# Side-chain swaps in a minibinder against a macro domain protein

Target, a macro domain-containing protein from Pseudomonadota: MSEKPVSGDPVKDVFVFGSDLAGRHAEGDALIALRDHGAVYGRAVGLQGRSYAIPVRDENGKPLPVPVIARYVKAFLRFAEIHREMTFHVTRLGCGHGAHRNEDIAPLFAGAPPNCRLPPAWRRIIERHAGAGDGAKPARSAR

Starting binder, 77 residues: SREELKKKLKKAFKDFRQDVRSILKKGKKKLEEMIEEGASGEELIEKVQEIEKNLEVLLQSFINYLKSLVEEAMKQQ

Structure prediction before any mutation:
């Protein structure tokens, strides 16, 4: 069974996926976002339909450097903080074929507000980074 | 402008061709792997249908994008 969004209804559940800077959405979670979550071809960043794009590859498909991804993740986290009525379902973005490892990307989400659902594999990594920081003040953590 | 539109269209068609080729290449590789692993005819058909759906979605989205590029360029005239 498939569910279609009803025009005019508030967006509650948001599929957060890794995109390329050209917004081609032609593979992996981006293609799923295009198919099932209202992602918009040509739109590389931000809320689109019932999805949110975080660039992780350049327009040629090469992985972006982690510091560049971090800036887009920071913008996403700010957006999520403002839109508490939404629940953000975050994929293992940035960790696909030949890209970065979970250990490189997961820590960028350490301060995620409680309305962000992070991949289970990232939770252990984030907890390890927070524990090694001797009680550094984390933002709200997703559990 | 019409020159900017021409450049955007050229890039968009190039990118789309590359993306379709990639979907087809990955689909072919997966089907070959499934055949070697003894997949049933029903399983193979289901995979073919998945490839079809992915191409249909990508094509529809690409066409809508082309229309938006044209509409945007005409509003700037």
């Amino acid at each position: 069974m498939s569910e279609k969004p009803v025009s005019g209804d508030p967006v509650k559940d948001v599929f957060v996926f890794g995109s390329d800077l050209a917004g081609r959405h032609a593979e992996g979670d981006a293609l799923i976002a295009l198919r099932d979550h209202g992602a918009v071809y040509g739109r590389a960043v931000g809320l689109q339909g019932r999805s949110y794009a975080i660039p992780v590859r350049d327009e040629n498909g090469k992985p972006l450097p982690v510091p560049v991804i971090a800036r887009y993740v920071k913008a996403f986290l700010r957006f999520a903080e403002i839109h508490r009525e939404m629940t953000f379902h975050v994929t293992r973005l940035g960790c696909g074929h030949g890209a970065h490892r979970n250990e490189d990307i997961a820590p960028l989400f350490a301060g995620a507000p409680p309305n962000c659902r992070l991949p289970p594999a990232w939770r252990r990594i984030i907890e390890r980074h927070a524990g090694a920081g001797d009680g550094a003040k984390p933002a709200r953590s997703a559990r | 402008s019409r020159e900017e539109l021409k450049k955007k269209l050229k890039k968009a068609f190039k990118d789309f061709r590359q993306d379709v080729r990639s979907i087809l290449k990955k689909g072919k590789k997966k089907l070959e792997e499934m055949i070697e692993e003894g997949a049933s005819g029903e399983e193979l058909i289901e995979k073919v249908q998945e490839i079809e759906k992915n191409l249909e979605v990508l094509l529809q989205s690409f066409i809508n994008y082309l229309k938006s590029l044209v509409e945007e360029a005409m509003k700037q005239q």

Two binder helices meet a site made of target loops and a helical patch. On helix 1, binder Asp15 and Asp19 lie against target Arg24, with Asp19 forming a salt bridge, and binder Lys26 pairs with target Glu27. Helix 2 runs across the target's helical Leu31, Leu34 and Arg35 and its loop residues Ala26, Tyr41 and Gly42.

Every structure and outcome here is computed, and none is measured in a lab. Each candidate is built on and compared with the incumbent, the best design so far.

## Asp15Glu and Lys53Asn

With Asp15Glu and Lys53Asn, the candidate is expected to be a much weaker binder. In the incumbent, binder Asp15 touches target Arg24, and binder Lys53 rests against target Arg35 despite their shared positive charge. Removing that repulsion might seem useful, but the candidate cannot be placed reliably on the target, so there are no new contacts to explain the loss. The starting design stays.

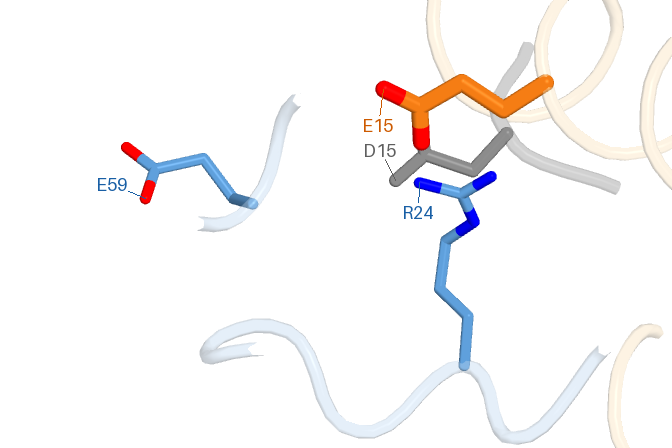
Asp15Glu beside target Arg24 and Glu59, with the old side chain gray, the new one orange and target residues blue. Dashes in these pictures mark polar contacts in a single prediction; the text follows the consensus of the predictions, so the two can differ.

## Asp15Thr and Lys53Glu

Asp15Thr with Lys53Glu is expected to hurt badly. Binder Glu53 could in principle attract target Arg35, while Thr15 removes a negative charge beside target Arg24. No dependable binding mode emerges, and either swap could be responsible. Both are dropped.

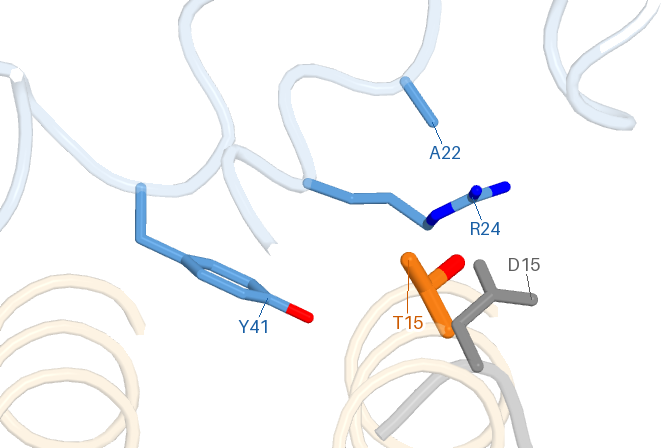
Asp15Thr with target Ala22, Arg24 and Tyr41.

## Asp15Asn and Asp19Gln

The pair Asp15Asn and Asp19Gln is computed to be strongly unfavorable. Both binder acids beside target Arg24 become neutral amides, and Gln19 cannot reproduce the salt bridge of Asp19. The modelled placement is uncertain, so lost charge pairing is only a plausible cause. The incumbent holds.

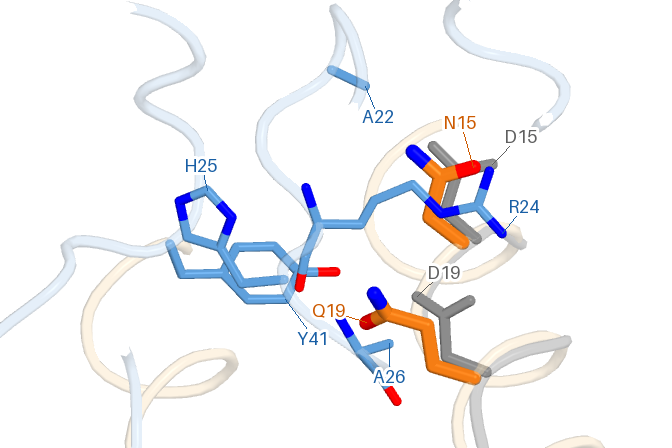
Asp19Gln and Asp15Asn, laid onto the earlier design's pose, near target Ala22, Arg24, His25, Ala26 and Tyr41.

## Asp15Tyr and Tyr65Phe

Asp15Tyr and Tyr65Phe together are expected to make a much stronger binder. Where binder Asp15 reached only target Arg24, Tyr15 lies against Ala22, Arg24 and Glu59 and hydrogen-bonds to Glu59. Binder Lys11 also gains a salt bridge to target Glu59, and binder Gln18 a hydrogen bond to target Arg24. Binder Phe65 keeps the old tyrosine's contacts with target Tyr41 and Gly42.

A broad ring at position 15 plausibly suits the flat guanidinium group of arginine while reaching toward a second loop, although the two swaps are not tested apart. This candidate becomes the incumbent.

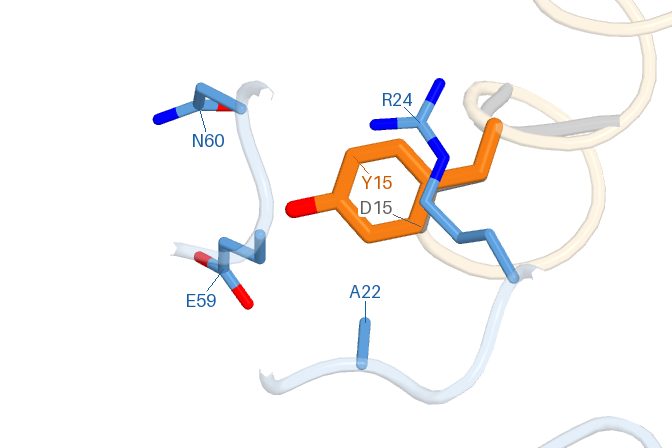
Asp15Tyr among target Ala22, Arg24, Glu59 and Asn60.

## Phe62Val and Phe65Leu

A large unfavorable effect is computed for Phe62Val with Phe65Leu. Both smaller binder side chains still touch target Tyr41, but Leu65 misses Gly42. Binder Tyr15 no longer nestles against target Glu59, and binder Leu58 leaves target Ala26.

A new hydrogen bond from binder Asp19 to target Tyr41 and a contact between binder Ile23 and target Leu31 do not compensate. The phenylalanine rings probably cover the Tyr41 loop better, and they stay.

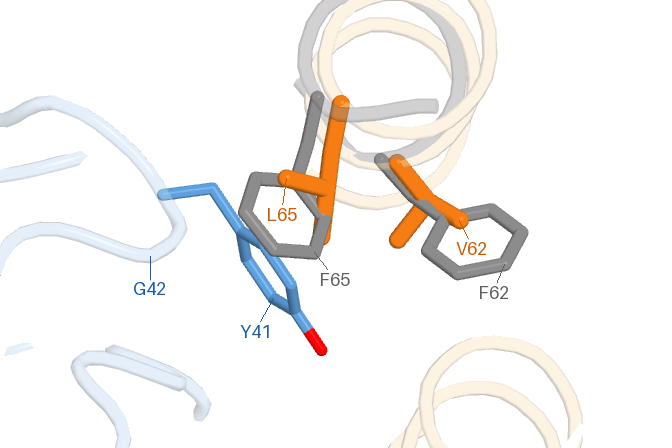
Phe65Leu and Phe62Val at target Tyr41 and Gly42.

## Gln18His and Val57Glu

Combining Gln18His with Val57Glu is expected to give a far weaker binder. The swaps replace binder Gln18, which hydrogen-bonds to target Arg24, and binder Val57, which sits against target Leu34 and Arg35. A carboxylate may be costly to bury beside leucine, even with an arginine nearby, but the predicted complex is too uncertain to show this. Neither swap is kept.

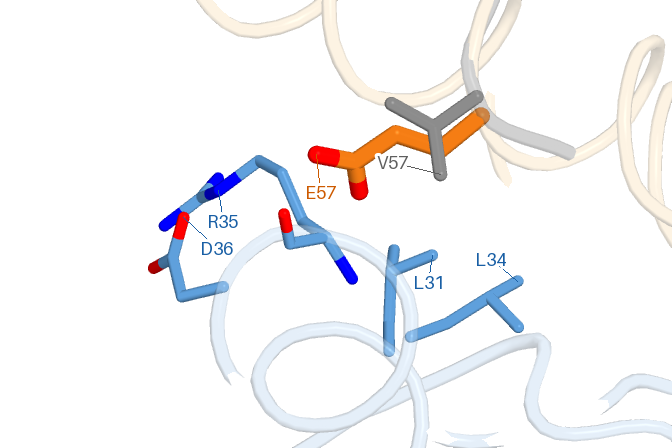
Val57Glu, laid onto the earlier design's pose, near target Leu31, Leu34, Arg35 and Asp36.

## Asn54Glu and Val57Glu

Asn54Glu plus Val57Glu is also expected to hurt severely. In the incumbent, binder Asn54 touches target Leu31 and hydrogen-bonds to target Arg35, next to Val57. The candidate finds no convincing placement. Val57Glu is common to this loss and the previous one, suggesting that the leucine-rich patch tolerates an acid poorly, though the swap is never isolated. The incumbent is unchanged.

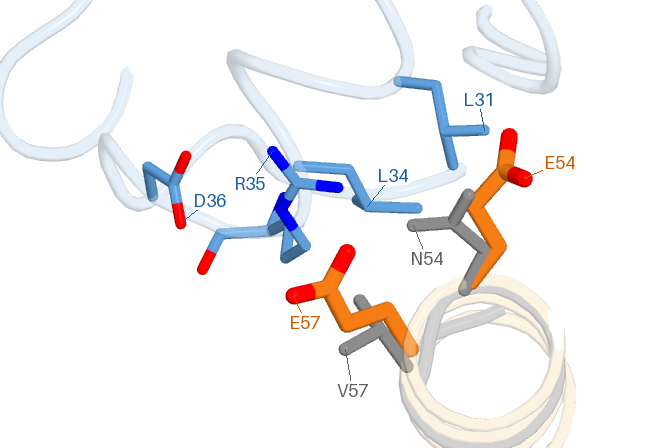
Val57Glu and Asn54Glu, laid onto the earlier design's pose, by target Leu31, Leu34, Arg35 and Asp36.

## Tyr15Gln and Phe65Asn

The candidate carrying Tyr15Gln and Phe65Asn is expected to be a much weaker binder. Amides replace the binder ring that spans target Ala22, Arg24 and Glu59 and the one covering target Tyr41 and Gly42. Its position on the target is unresolved, perhaps because both regions lose broad contact surfaces at once. The incumbent keeps its rings.

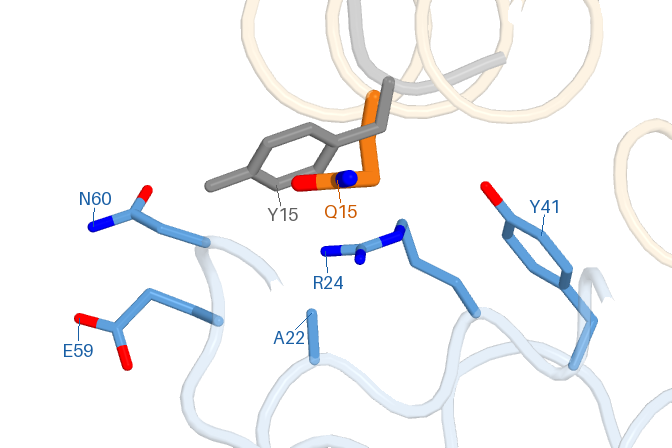
Tyr15Gln with target Ala22, Arg24, Tyr41, Glu59 and Asn60.

## Lys11Val and Leu58Lys

Lys11Val and Leu58Lys are computed to be highly unfavorable together. Binder Val11 gives up the salt bridge to target Glu59 and finds no lasting partner, and binder Tyr15 loses its hydrogen bond to that same glutamate. Binder Lys58 still touches target Tyr41 but trades the Ala26 contact for a hydrogen bond to the backbone of target Arg24. That bond probably cannot repay a weaker hold on Glu59 and a charge in a nonpolar spot. The candidate is set aside.

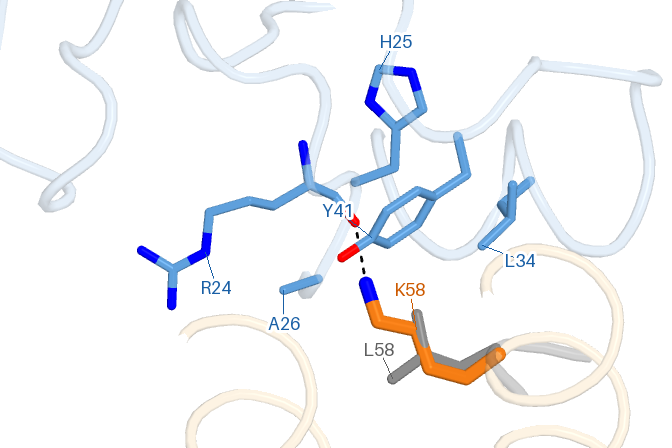
Leu58Lys among target Arg24, His25, Ala26, Leu34 and Tyr41.

## Ile23Thr and Phe62Trp

Ile23Thr with Phe62Trp is expected to hurt a great deal. Binder Ile23 only grazes target Ala26 and Leu31, while binder Phe62 leans on target Tyr41. Tryptophan may be too bulky there, or threonine may unsettle the binder's helices, but without a trustworthy arrangement neither idea can be checked. The incumbent stands.

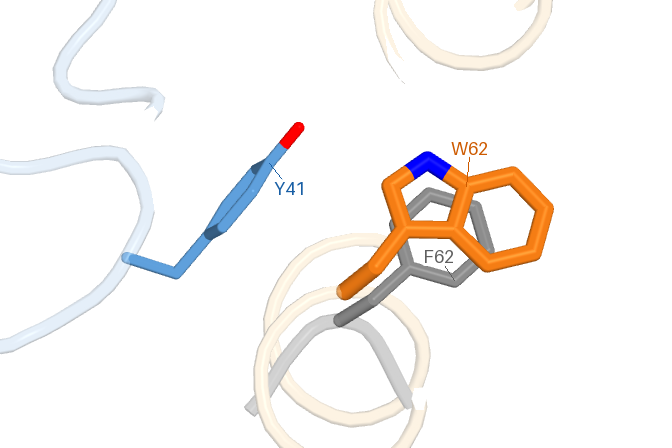
Phe62Trp next to target Tyr41.

## Phe16Leu and Gln18Glu

Phe16Leu with Gln18Glu is expected to help. Binder Leu16, like the phenylalanine before it, only brushes target Tyr41. At binder position 18, the hydrogen bond to target Arg24 becomes a salt bridge, so Glu18 joins Asp19 around the arginine. Binder Ser61 loses its contact with target Tyr41.

The added charge pairing is a likely explanation, though Leu16 may contribute. Both swaps enter the new incumbent.

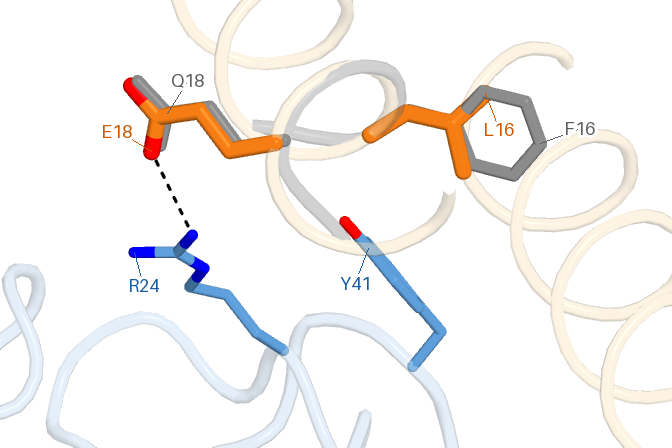
Gln18Glu and Phe16Leu with target Arg24 and Tyr41.

## Glu52Lys and Ser61Gly

With Glu52Lys and Ser61Gly, the candidate is expected to be a stronger binder. Binder position 52 has no persistent target partner with either charge. Binder Ser61 touches target Leu34, whereas Gly61 only skims target Tyr41. These contacts do not explain the gain, and glycine usually destabilizes a helix. Both swaps are carried forward in the new incumbent.

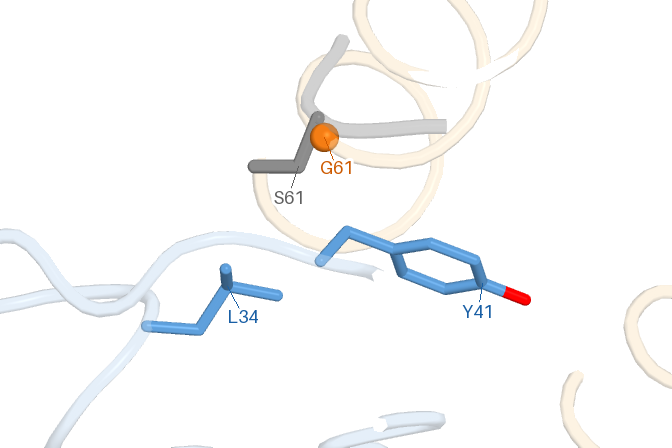
Ser61Gly near target Leu34 and Tyr41.

## Tyr15Gln and Glu18Asn

Tyr15Gln paired with Glu18Asn is computed to be unfavorable. Binder Gln15 still touches target Arg24 but loses the tyrosine's contact and hydrogen bond with target Glu59. Binder Asn18 gives up the Arg24 salt bridge without finding another partner. Binder Asp19 settles closer against Arg24, apparently too little to offset these losses. The incumbent remains.

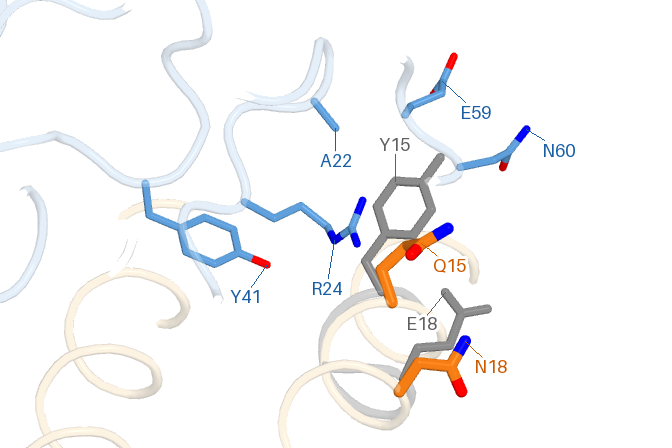
Tyr15Gln and Glu18Asn with target Ala22, Arg24, Tyr41, Glu59 and Asn60.

## Tyr15Ser and Asp19Met

A far weaker binder is expected from Tyr15Ser and Asp19Met. Serine at binder position 15 is probably too short to span target Arg24 and Glu59, and methionine cannot form the salt bridge that binder Asp19 makes with Arg24. These are chemical inferences, since the candidate has no well-defined placement. It is discarded.

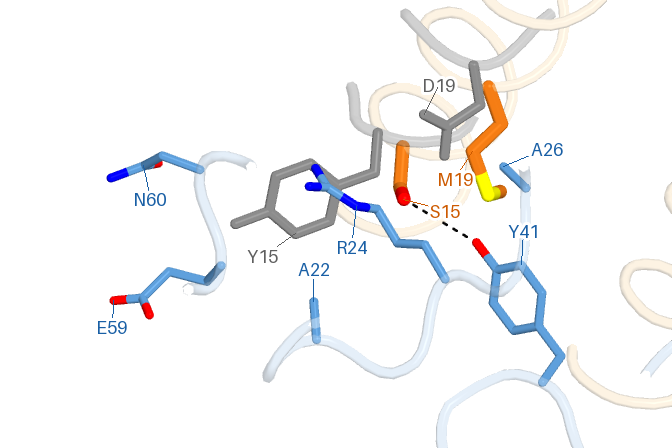
Asp19Met and Tyr15Ser near target Ala22, Arg24, Ala26, Tyr41, Glu59 and Asn60.

## Tyr15Asn and Val20Pro

Tyr15Asn with Val20Pro is expected to hurt. Binder Asn15 keeps contact with target Arg24 but not Glu59, and binder Glu18 loses its salt bridge to Arg24. Binder position 20 has no regular target contact before or after, though proline could distort helix 1. Binder Ile23 gains contact with target Leu31 and binder Glu50 a salt bridge to target Arg35, yet the incumbent stays ahead.

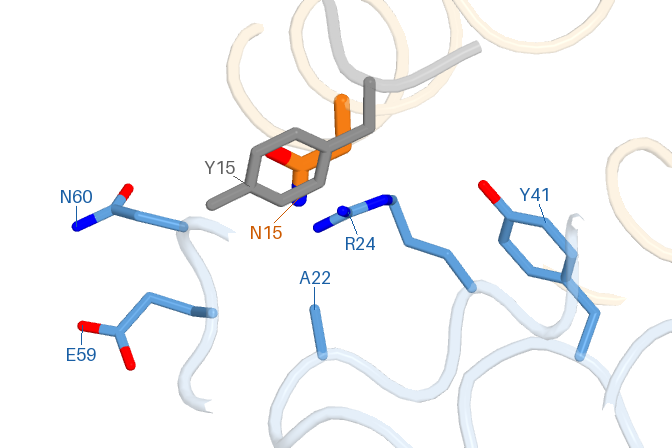
Tyr15Asn with target Ala22, Arg24, Tyr41, Glu59 and Asn60.

## Asp19Glu and Phe62Glu

The computed effect of Asp19Glu and Phe62Glu is strongly unfavorable. Binder Glu19 preserves the charge that pairs with target Arg24 but lengthens the side chain, while binder Glu62 puts an acid where a ring meets target Tyr41. The latter is the harsher chemical change, but an unreliable modelled complex leaves the cause open. Neither swap is adopted.

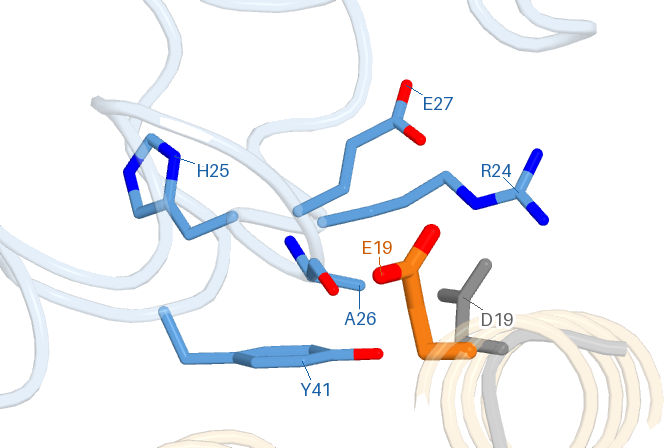
Asp19Glu, laid onto the earlier design's pose, near target Arg24, His25, Ala26, Glu27 and Tyr41.

## Tyr15Phe and Asn54Arg

Tyr15Phe with Asn54Arg is computed to be roughly neutral. Binder Phe15 lies against target Ala22, Arg24 and Glu59, without the hydrogen bond to Glu59. Binder Arg54 keeps the contact with target Leu31 but loses the hydrogen bond to target Arg35, and binder Val57 now also reaches Leu31. Unless the swaps offset each other, the ring at position 15 seems to matter more than its hydroxyl. The incumbent is retained.

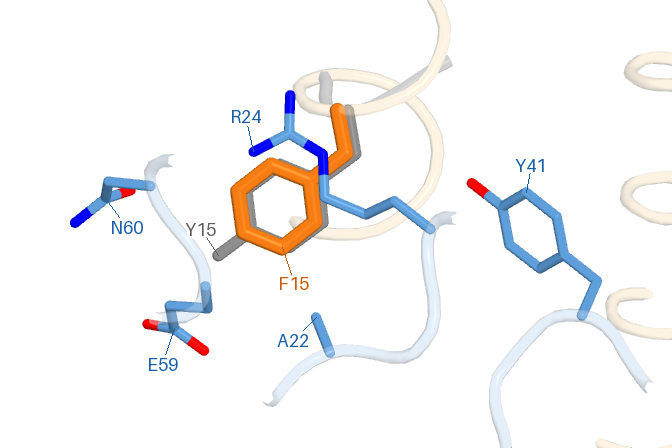
Tyr15Phe among target Ala22, Arg24, Tyr41, Glu59 and Asn60.

## The resulting design

The best design carries Asp15Tyr, Phe16Leu, Gln18Glu, Glu52Lys, Ser61Gly and Tyr65Phe. Its interface is confidently predicted, and it is expected to be a much stronger binder than the start.

Final binder: SREELKKKLKKAFKYLREDVRSILKKGKKKLEEMIEEGASGEELIEKVQEIKKNLEVLLQGFINFLKSLVEEAMKQQ

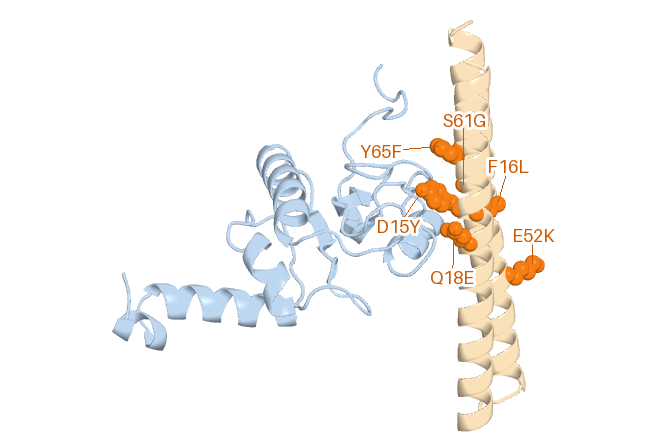
The whole final complex, with the target pale blue, the binder pale orange and side chains that differ from the start as orange spheres.

## What this target wants from a binder

On helix 1, the predictions favor an aromatic ring at binder position 15, tyrosine or phenylalanine, spanning target Arg24 and Glu59. Around it, binder Glu18 and Asp19 pair with target Arg24, binder Lys11 with target Glu59, and binder Lys26 with target Glu27.

On helix 2, they favor nonpolar cover: binder Val57 on target Leu34 and Arg35, binder Leu58 on target Ala26 and Tyr41, and binder Phe62 and Phe65 over the Tyr41 loop. Binder Lys53 and Asn54 meet target Arg35, and position 54 appears to tolerate arginine.

Candidates are predicted to fare worse with nonaromatic residues at binder position 15, a neutral residue at 19, charges at 57, 58 or 62, or smaller side chains at 62 and 65. Acids aimed toward target Arg35 from positions 53, 54 and 57 bring no predicted gain. Because every swap comes with a partner, each of these preferences remains an inference.